# Side-chain swaps in a minibinder against RBBP9

The surface that this binder covers on the hydrolase RBBP9 is made mostly of loops, which offer backbone groups and polar side chains for hydrogen bonding alongside a few hydrophobic spots. The binder, a 91-residue miniprotein, meets them with three strands and its second helix.

Target sequence: MPLKKVVIVPGNGAGDVEHCNWYGWVHKQTNKIPGLSCQLKNMPDPVTARESIWLPFMEKDLLCDEETVIIGHSSGAAAAMRYAETHKVFGIILVGAYTSDLGDENERESGYFSRPWEWDKIRANVKHIVQFGSTDDPFLPWEEQQEVADGLKAELHKYTDRGHFQNTHFPELIDSVRKLTKAG

Starting binder sequence: GKREVLRASILKVKGGKVILLAEVESAEELRDKLSEELLELLREYFREIREASRSGSDEAMYAVHVKYARLFKERFGVIPLVSFFLEEVEE

Predicted complex (target, then binder):
Amino acid sequence: MPLKKVVIVPGNGAGDVEHCNWYGWVHKQTNKIPGLSCQLKNMPDPVTARESIWLPFMEKDLLCDEETVIIGHSSGAAAAMRYAETHKVFGIILVGAYTSDLGDENERESGYFSRPWEWDKIRANVKHIVQFGSTDDPFLPWEEQQEVADGLKAELHKYTDRGHFQNTHFPELIDSVRKLTKAG
Amino acid sequence: GKREVLRASILKVKGGKVILLAEVESAEELRDKLSEELLELLREYFREIREASRSGSDEAMYAVHVKYARLFKERFGVIPLVSFFLEEVEE
Repeated sequence: MPLKKVVIVPGNGAGDVEHCNWYGWVHKQTNKIPGLSCQLKNMPDPVTARESIWLPFMEKDLLCDEETVIIGHSSGAAAAMRYAETHKVFGIILVGAYTSDLGDENERESGYFSRPWEWDKIRANVKHIVQFGSTDDPFLPWEEQQEVADGLKAELHKYTDRGHFQNTHFPELIDSVRKLTKAG
Repeated sequence: GKREVLRASILKVKGGKVILLAEVESAEELRDKLSEELLELLREYFREIREASRSGSDEAMYAVHVKYARLFKERFGVIPLVSFFLEEVEE
């Protein structure tokens, strides 16, 4: 089935997602690609990003399905991975993915880190896995970003100078989206 | 043309709870809500991110974000989310 929809799942703590990080810019650029639509919506429970709230929202409100690429940033990457354990999607593009609650009470409360990651289930449900990570991310240890890449066998785009990907332009991500429109 | 717009969402997390979530275009909008030490660091952050943006260098902008994320984390245990972009205007 062809790729028809892109859904951006932001990181926790975002205010208006259209004006946070690269989300609005990628939203606009992706909507210009023929045959694609892109959704970017303010999330419920935006500070804690609880799995019990975000995963149903992704299924029932954002309608993530087999024709959808999910772009997940930080908490949104954790949400994308958990969603893909139990739902088939066209692809996932992970930005700043990690595996633990980082010793942080808010991350623990989110629920994403309460059990092992089911890497094999994610790989069985997703045709295309792309990952952007940076070794200088002040939130996320590189070891956890590498663990995701290894577990998912992701197409890893590794940087040393992109921090937590807080800039407003992200042309390399759009290049990946365009590439996926040509994939089967 | 274009004009510079700064928007920042400031998230302070203490014990897993939000202390402040606000969208501002200058640090002065938070004068009565933040300690002077935190406010001063935010002023420096906004100044440097504007300078990096004017230079046209994405690398400079990433470096500024990383610098201030580390400083805020070390000094205050929080990392603010700051986005800087150009807004199209009609003149």

Every structure and every change in binding described here is computed, not measured. Each candidate is made from the parent sequence, meaning the best design up to that point, and is compared with it. Swaps are always in the binder.

## 1. Leu21Tyr and Tyr62Ser

The Leu21Tyr, Tyr62Ser form is predicted to perform better than the parent sequence. On strand 2, Leu21 only grazes target Gly13, whereas tyrosine packs against target Gly13 and Val47 and hydrogen-bonds to the target's Gly15 backbone. On helix 2, Ser62 keeps the contact with target Arg162 but gives up target Phe165 and Asn167. Both swaps carry forward, and their contributions cannot be separated.

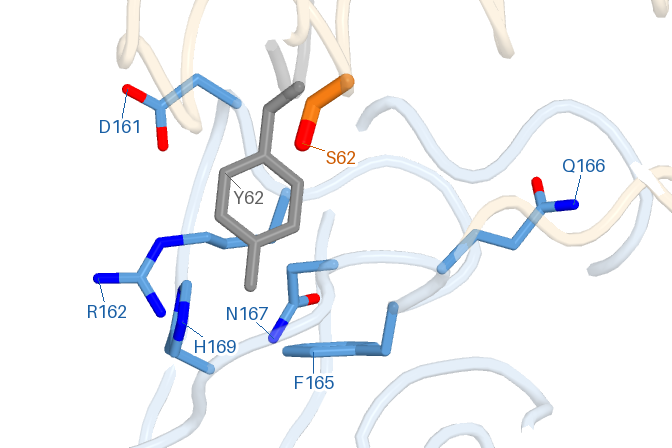
Tyr62Ser, with the old side chain gray, the new one orange, and target residues including Arg162, Phe165 and Asn167 blue. Each close-up shows one of several predicted models, with close polar atoms joined by dashes; the text goes by what most predictions agree on, which may be fewer bonds.

## 2. His65Tyr

For His65Tyr, the predicted change in binding is a decrease. Either ring on helix 2 rests against target Gln166. Some polar contacts appear elsewhere, but binder Tyr21 loses its hold on target Gly13 and Gly15, so the larger ring may disturb the fit at a distance. His65 stays.

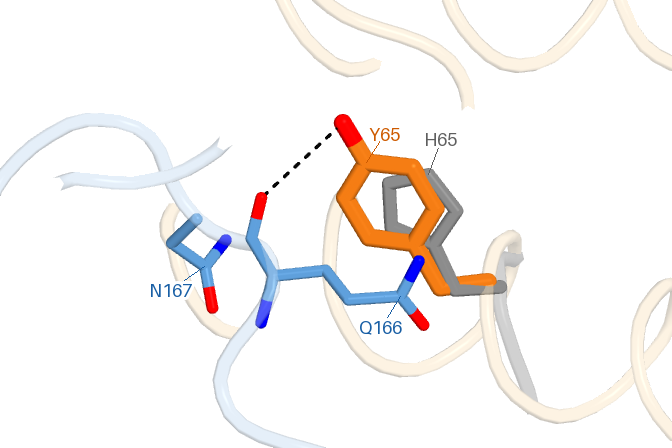
His65Tyr beside target Gln166 and Asn167.

## 3. Ser53Ile and Met61Glu

The Ser53Ile, Met61Glu candidate wins on predicted affinity. On helix 1, Ser53 has no lasting contact, while isoleucine reaches target Thr168. On helix 2, Met61 only brushes that threonine; glutamate packs against it and target Asn167, and hydrogen-bonds to the threonine's side chain and backbone. Threonine has both a methyl and a hydroxyl group, which may explain why this mixed pair suits it. Both swaps are kept.

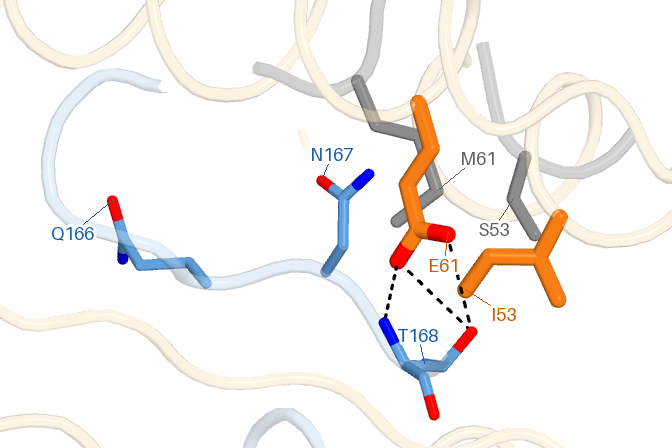
Met61Glu and Ser53Ile with target Gln166, Asn167 and Thr168.

## 4. Val66Leu and Lys73Ala

The Val66Leu, Lys73Ala form is modelled as binding worse than the parent sequence. Both original helix 2 residues hardly meet the target. Leu66 now lies against target Gln166 and Asn167, and Ala73 against target Pro138 and Phe139. However, the binder shifts and loses contacts with target Gly13, Glu105 and Asn106, which may outweigh the new packing. Neither swap is kept.

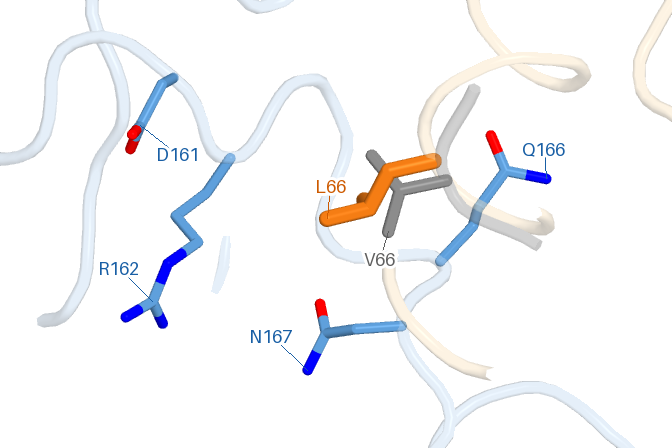
Val66Leu near target Gln166 and Asn167, with the old binder overlaid on the new pose.

## 5. Val82Tyr

Val82Tyr brings essentially no change in predicted binding. This strand 3 position hydrogen-bonds to target Gln166 through its backbone, which either residue can supply. Binder Ser83 loses its hydrogen bond to target Asn21 at no evident cost. Val82 stays.

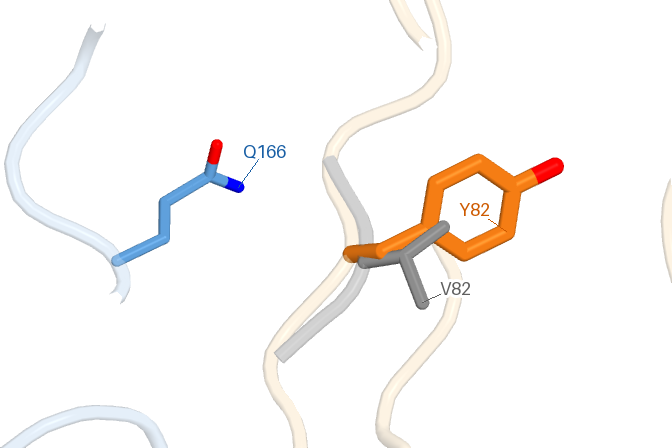
Val82Tyr next to target Gln166.

## 6. Phe85Asp

Phe85Asp beats the parent sequence on computed affinity. On strand 3, phenylalanine simply leans on target His19; aspartate keeps that contact and adds a hydrogen bond. A carboxylate is a good acceptor for a histidine ring's NH, a plausible reason for the gain. Binder Ser9 also picks up a hydrogen bond to the target's Gly15 backbone. Asp85 carries forward.

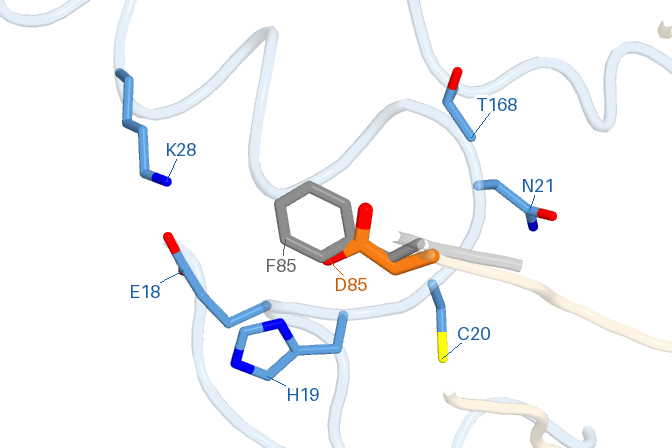
Phe85Asp with target His19 and its neighbours Glu18, Cys20 and Asn21.

## 7. Leu11Tyr and Glu61Phe

The Leu11Tyr, Glu61Phe form is predicted to perform far worse than the parent sequence. On strand 1, Tyr11 retains target Gly13 and Val47 but loses target Asn12. Phe61 lies along target residues 166–168, yet cannot make glutamate's hydrogen bonds to Thr168. Binder Gly16 also loses its backbone bonds to target Glu105 and Asn106. Either swap could be responsible, and both are dropped.

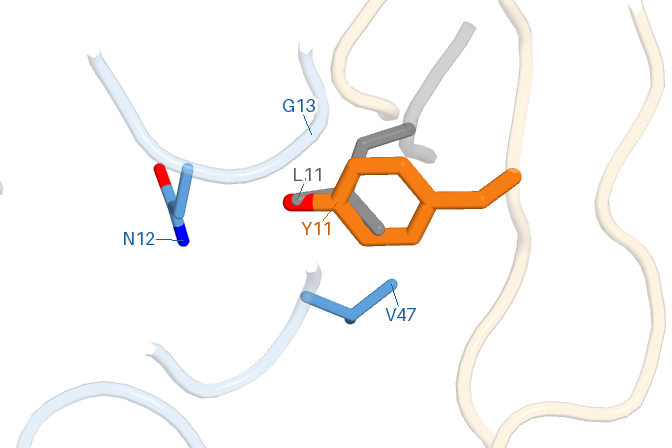
Leu11Tyr facing target Asn12, Gly13 and Val47.

## 8. Val13Lys

For Val13Lys, computed binding is about unchanged. Valine on strand 1 makes no steady contact, whereas lysine forms salt bridges with target Asp104 and Glu107. Charged groups must shed water to pair, and that cost may cancel the benefit. The parent sequence is retained.

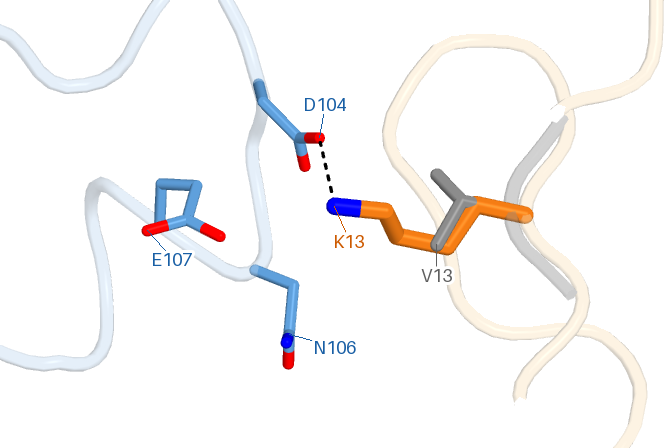
Val13Lys with target Asp104, Asn106 and Glu107.

## 9. Leu81Met

Leu81Met ties with the parent sequence on predicted affinity. Both side chains pack from strand 3 onto target Phe139, so the spot appears to accept either medium-sized hydrophobic residue. Leu81 stays.

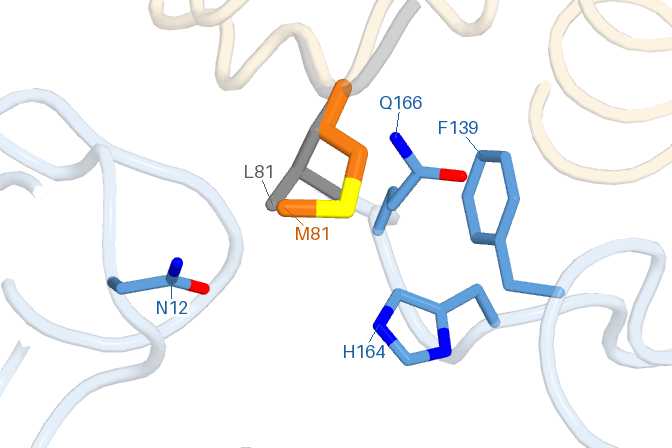
Leu81Met among target Asn12, Phe139, His164 and Gln166.

## 10. Ser62Trp and Val82Asn

The Ser62Trp, Val82Asn form is expected to bind far worse than the parent sequence. Trp62 adds packing on target Phe165 and Asn167 but loses serine's side-chain hydrogen bond to the latter. Asn82 leaves target Gln166 for target Asn12, Gly13, Ala14, Cys20 and Asn21. The binder moves, and strand 1 loses contacts with target Ala14, Gly15 and His19. The local gains seem to come at the expense of the overall fit, and neither swap is kept.

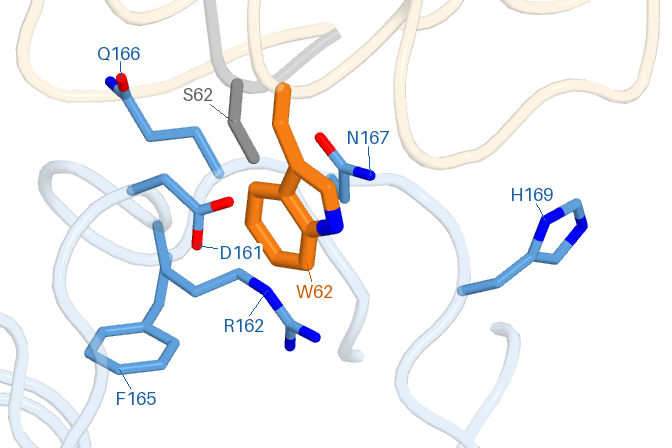
Ser62Trp near target Arg162, Phe165 and Asn167.

## 11. Ser83Asp

For Ser83Asp, the predicted change in binding is a large decrease. Serine on strand 3 sits against target Cys20 and hydrogen-bonds to target Asn21. Aspartate does neither, bonding instead to the target's Asp16 backbone as the binder shifts and strand 1 loses contacts. The site probably accommodates a larger, charged group poorly. Ser83 stays.

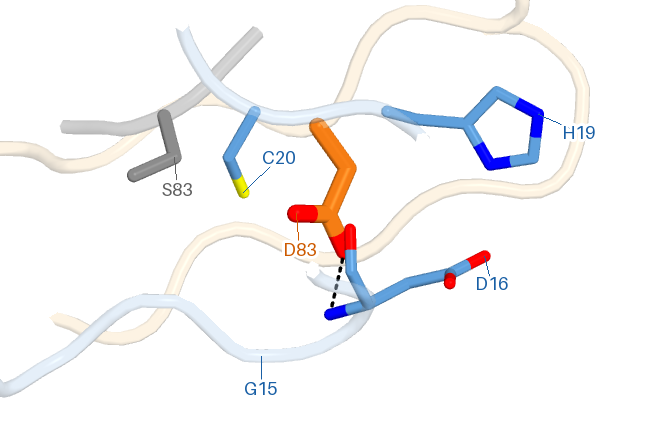
Ser83Asp near target Asp16, His19 and Cys20, with the old binder overlaid on the new pose.

## 12. Arg7Tyr and Leu38Glu

The Arg7Tyr, Leu38Glu candidate wins on modelled affinity. On strand 1, tyrosine packs against target His19 as arginine does, while position 38 on helix 1 has no lasting target contact either way. Binder Tyr21 gains target Pro46, but other packing is lost, so the contacts do not clearly explain the improvement. Both swaps carry forward.

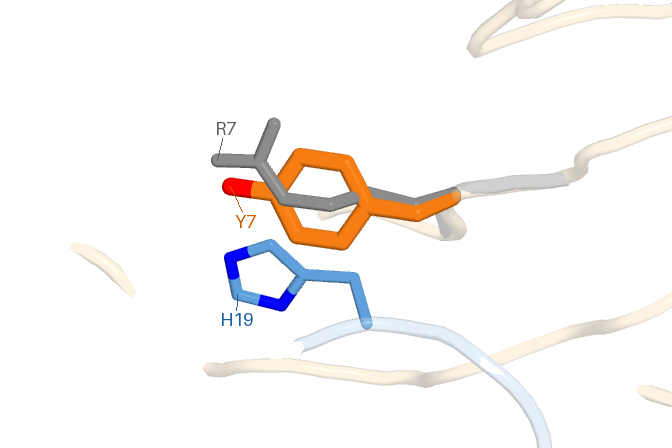
Arg7Tyr beside target His19.

## 13. Glu61Lys and Ser62Glu

The Glu61Lys, Ser62Glu form is predicted to perform far worse than the parent sequence. Lys61 still hydrogen-bonds to the side chain of target Thr168, but no longer to its backbone. Glu62 loses serine's bonds to target Asn167, and both new residues bond to the target's Gln166 backbone instead. This suggests that helix 2 sits less favorably on the loop. Both swaps are dropped.

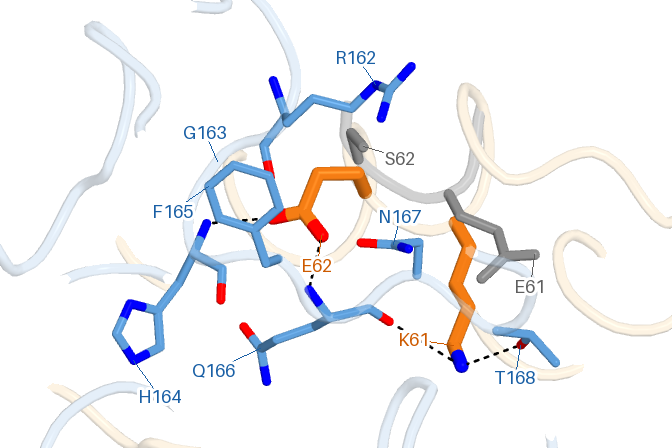
Ser62Glu and Glu61Lys along the target loop from Arg162 to Thr168.

## 14. Glu61Tyr and Glu87Leu

With Glu61Tyr and Glu87Leu, computed binding falls sharply. Tyr61 touches target Gln166 and Thr168 without glutamate's hydrogen bonds. On strand 3, Glu87 hydrogen-bonds to target His19, which leucine scarcely reaches. Binder Tyr7 and Leu11 lose packing too. Removing polar anchors at both sites is a likely cause, and neither swap is kept.

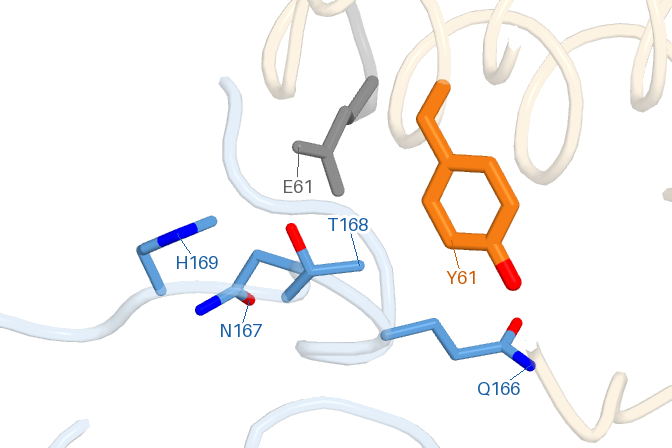
Glu61Tyr with target Gln166, Asn167, Thr168 and His169.

## 15. Val13Lys and Pro80Leu

The Val13Lys, Pro80Leu candidate comes out ahead on predicted affinity. Lys13 again forms the salt bridges to target Asp104 and Glu107 that valine cannot. Position 80 on strand 3 only skims target Phe139 before and after. Since Val13Lys alone ties in candidate 8, on an earlier parent sequence, Leu80 or the combination may be what helps, though the contacts do not show how. Both swaps are kept.

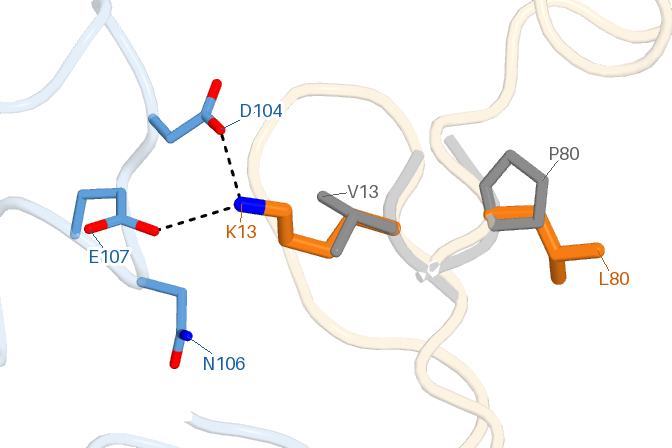
Val13Lys and Pro80Leu, shown with target Asp104, Asn106 and Glu107.

## 16. Leu11Arg

The Leu11Arg form is predicted to perform on a par with the parent sequence. Arginine preserves the contact with target Gly13 and replaces packing on target Asn12 with a hydrogen bond, apparently an even trade. Leu11 stays.

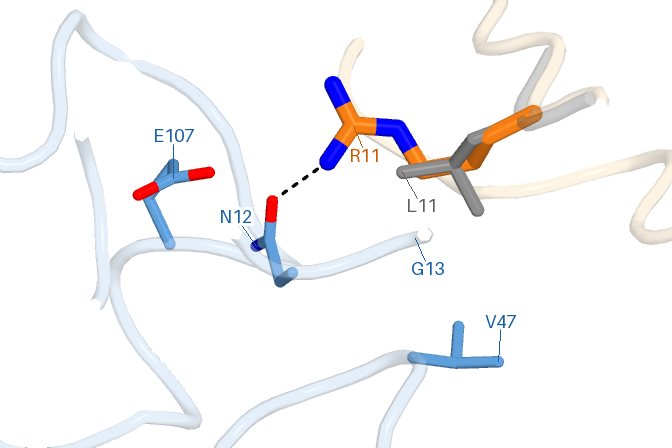
Leu11Arg with target Asn12, Gly13, Val47 and Glu107.

## 17. Ser83Val and Asp85Leu

For Ser83Val with Asp85Leu, predicted binding decreases. Val83 packs against target Cys20 and Asn21 but lacks serine's hydrogen bond, while Leu85 rests on target His19 as aspartate does. That serine bond also vanishes in candidate 5 without penalty, so the added bulk or reduced polarity of the pair may matter more. Neither swap is kept.

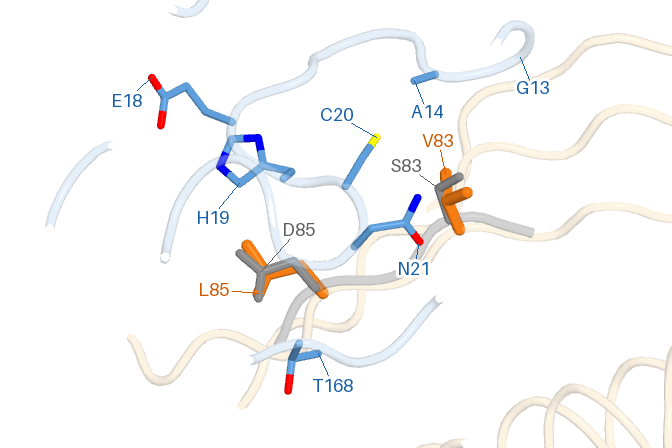
Ser83Val and Asp85Leu facing target His19, Cys20 and Asn21.

## What RBBP9 wants from a binder

The best design is candidate 15, predicted to bind far better than the start. It carries Arg7Tyr, Val13Lys, Leu21Tyr, Leu38Glu, Ser53Ile, Met61Glu, Tyr62Ser, Pro80Leu and Phe85Asp.

Final binder sequence: GKREVLYASILKKKGGKVILYAEVESAEELRDKLSEEELELLREYFREIREAIRSGSDEAESAVHVKYARLFKERFGVILLVSFDLEEVEE

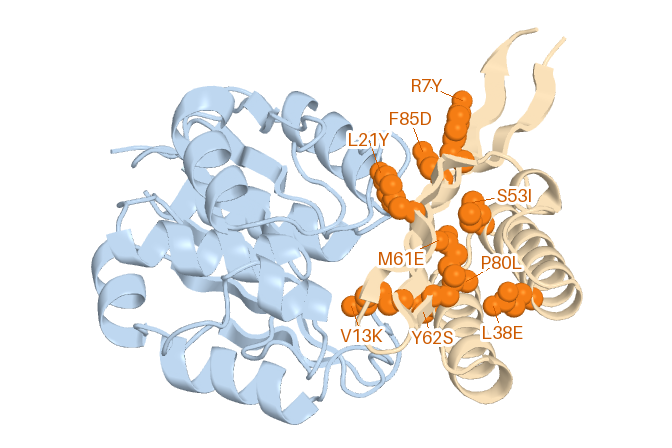
The final complex, with the target pale blue, the binder pale orange, and side chains that differ from the start as orange spheres.

Against target Gln166 to Thr168, the predictions favor hydrogen-bonding residues on binder helix 2: glutamate at 61, a small serine at 62 and histidine at 65, with Ile53 packing alongside. Against target His19 to Asn21, they favor compact polar residues on strand 3, namely Ser83 and Asp85. Larger packing groups sit elsewhere in the favored design: binder Tyr7 on target His19, Tyr21 on target Gly13, Pro46 and Val47, and Ile79 and Leu81 on target Phe139. The salt bridges from binder Lys13 bring no predicted gain alone.

The predictions argue against aspartate at binder position 83 and tyrosine at 65. They also disfavor aromatic residues or lysine at 61 and large side chains at 62, although that evidence comes entirely from paired swaps. More broadly, they favor preserving how the binder sits: every candidate that shifts it is predicted to bind worse, despite making new contacts.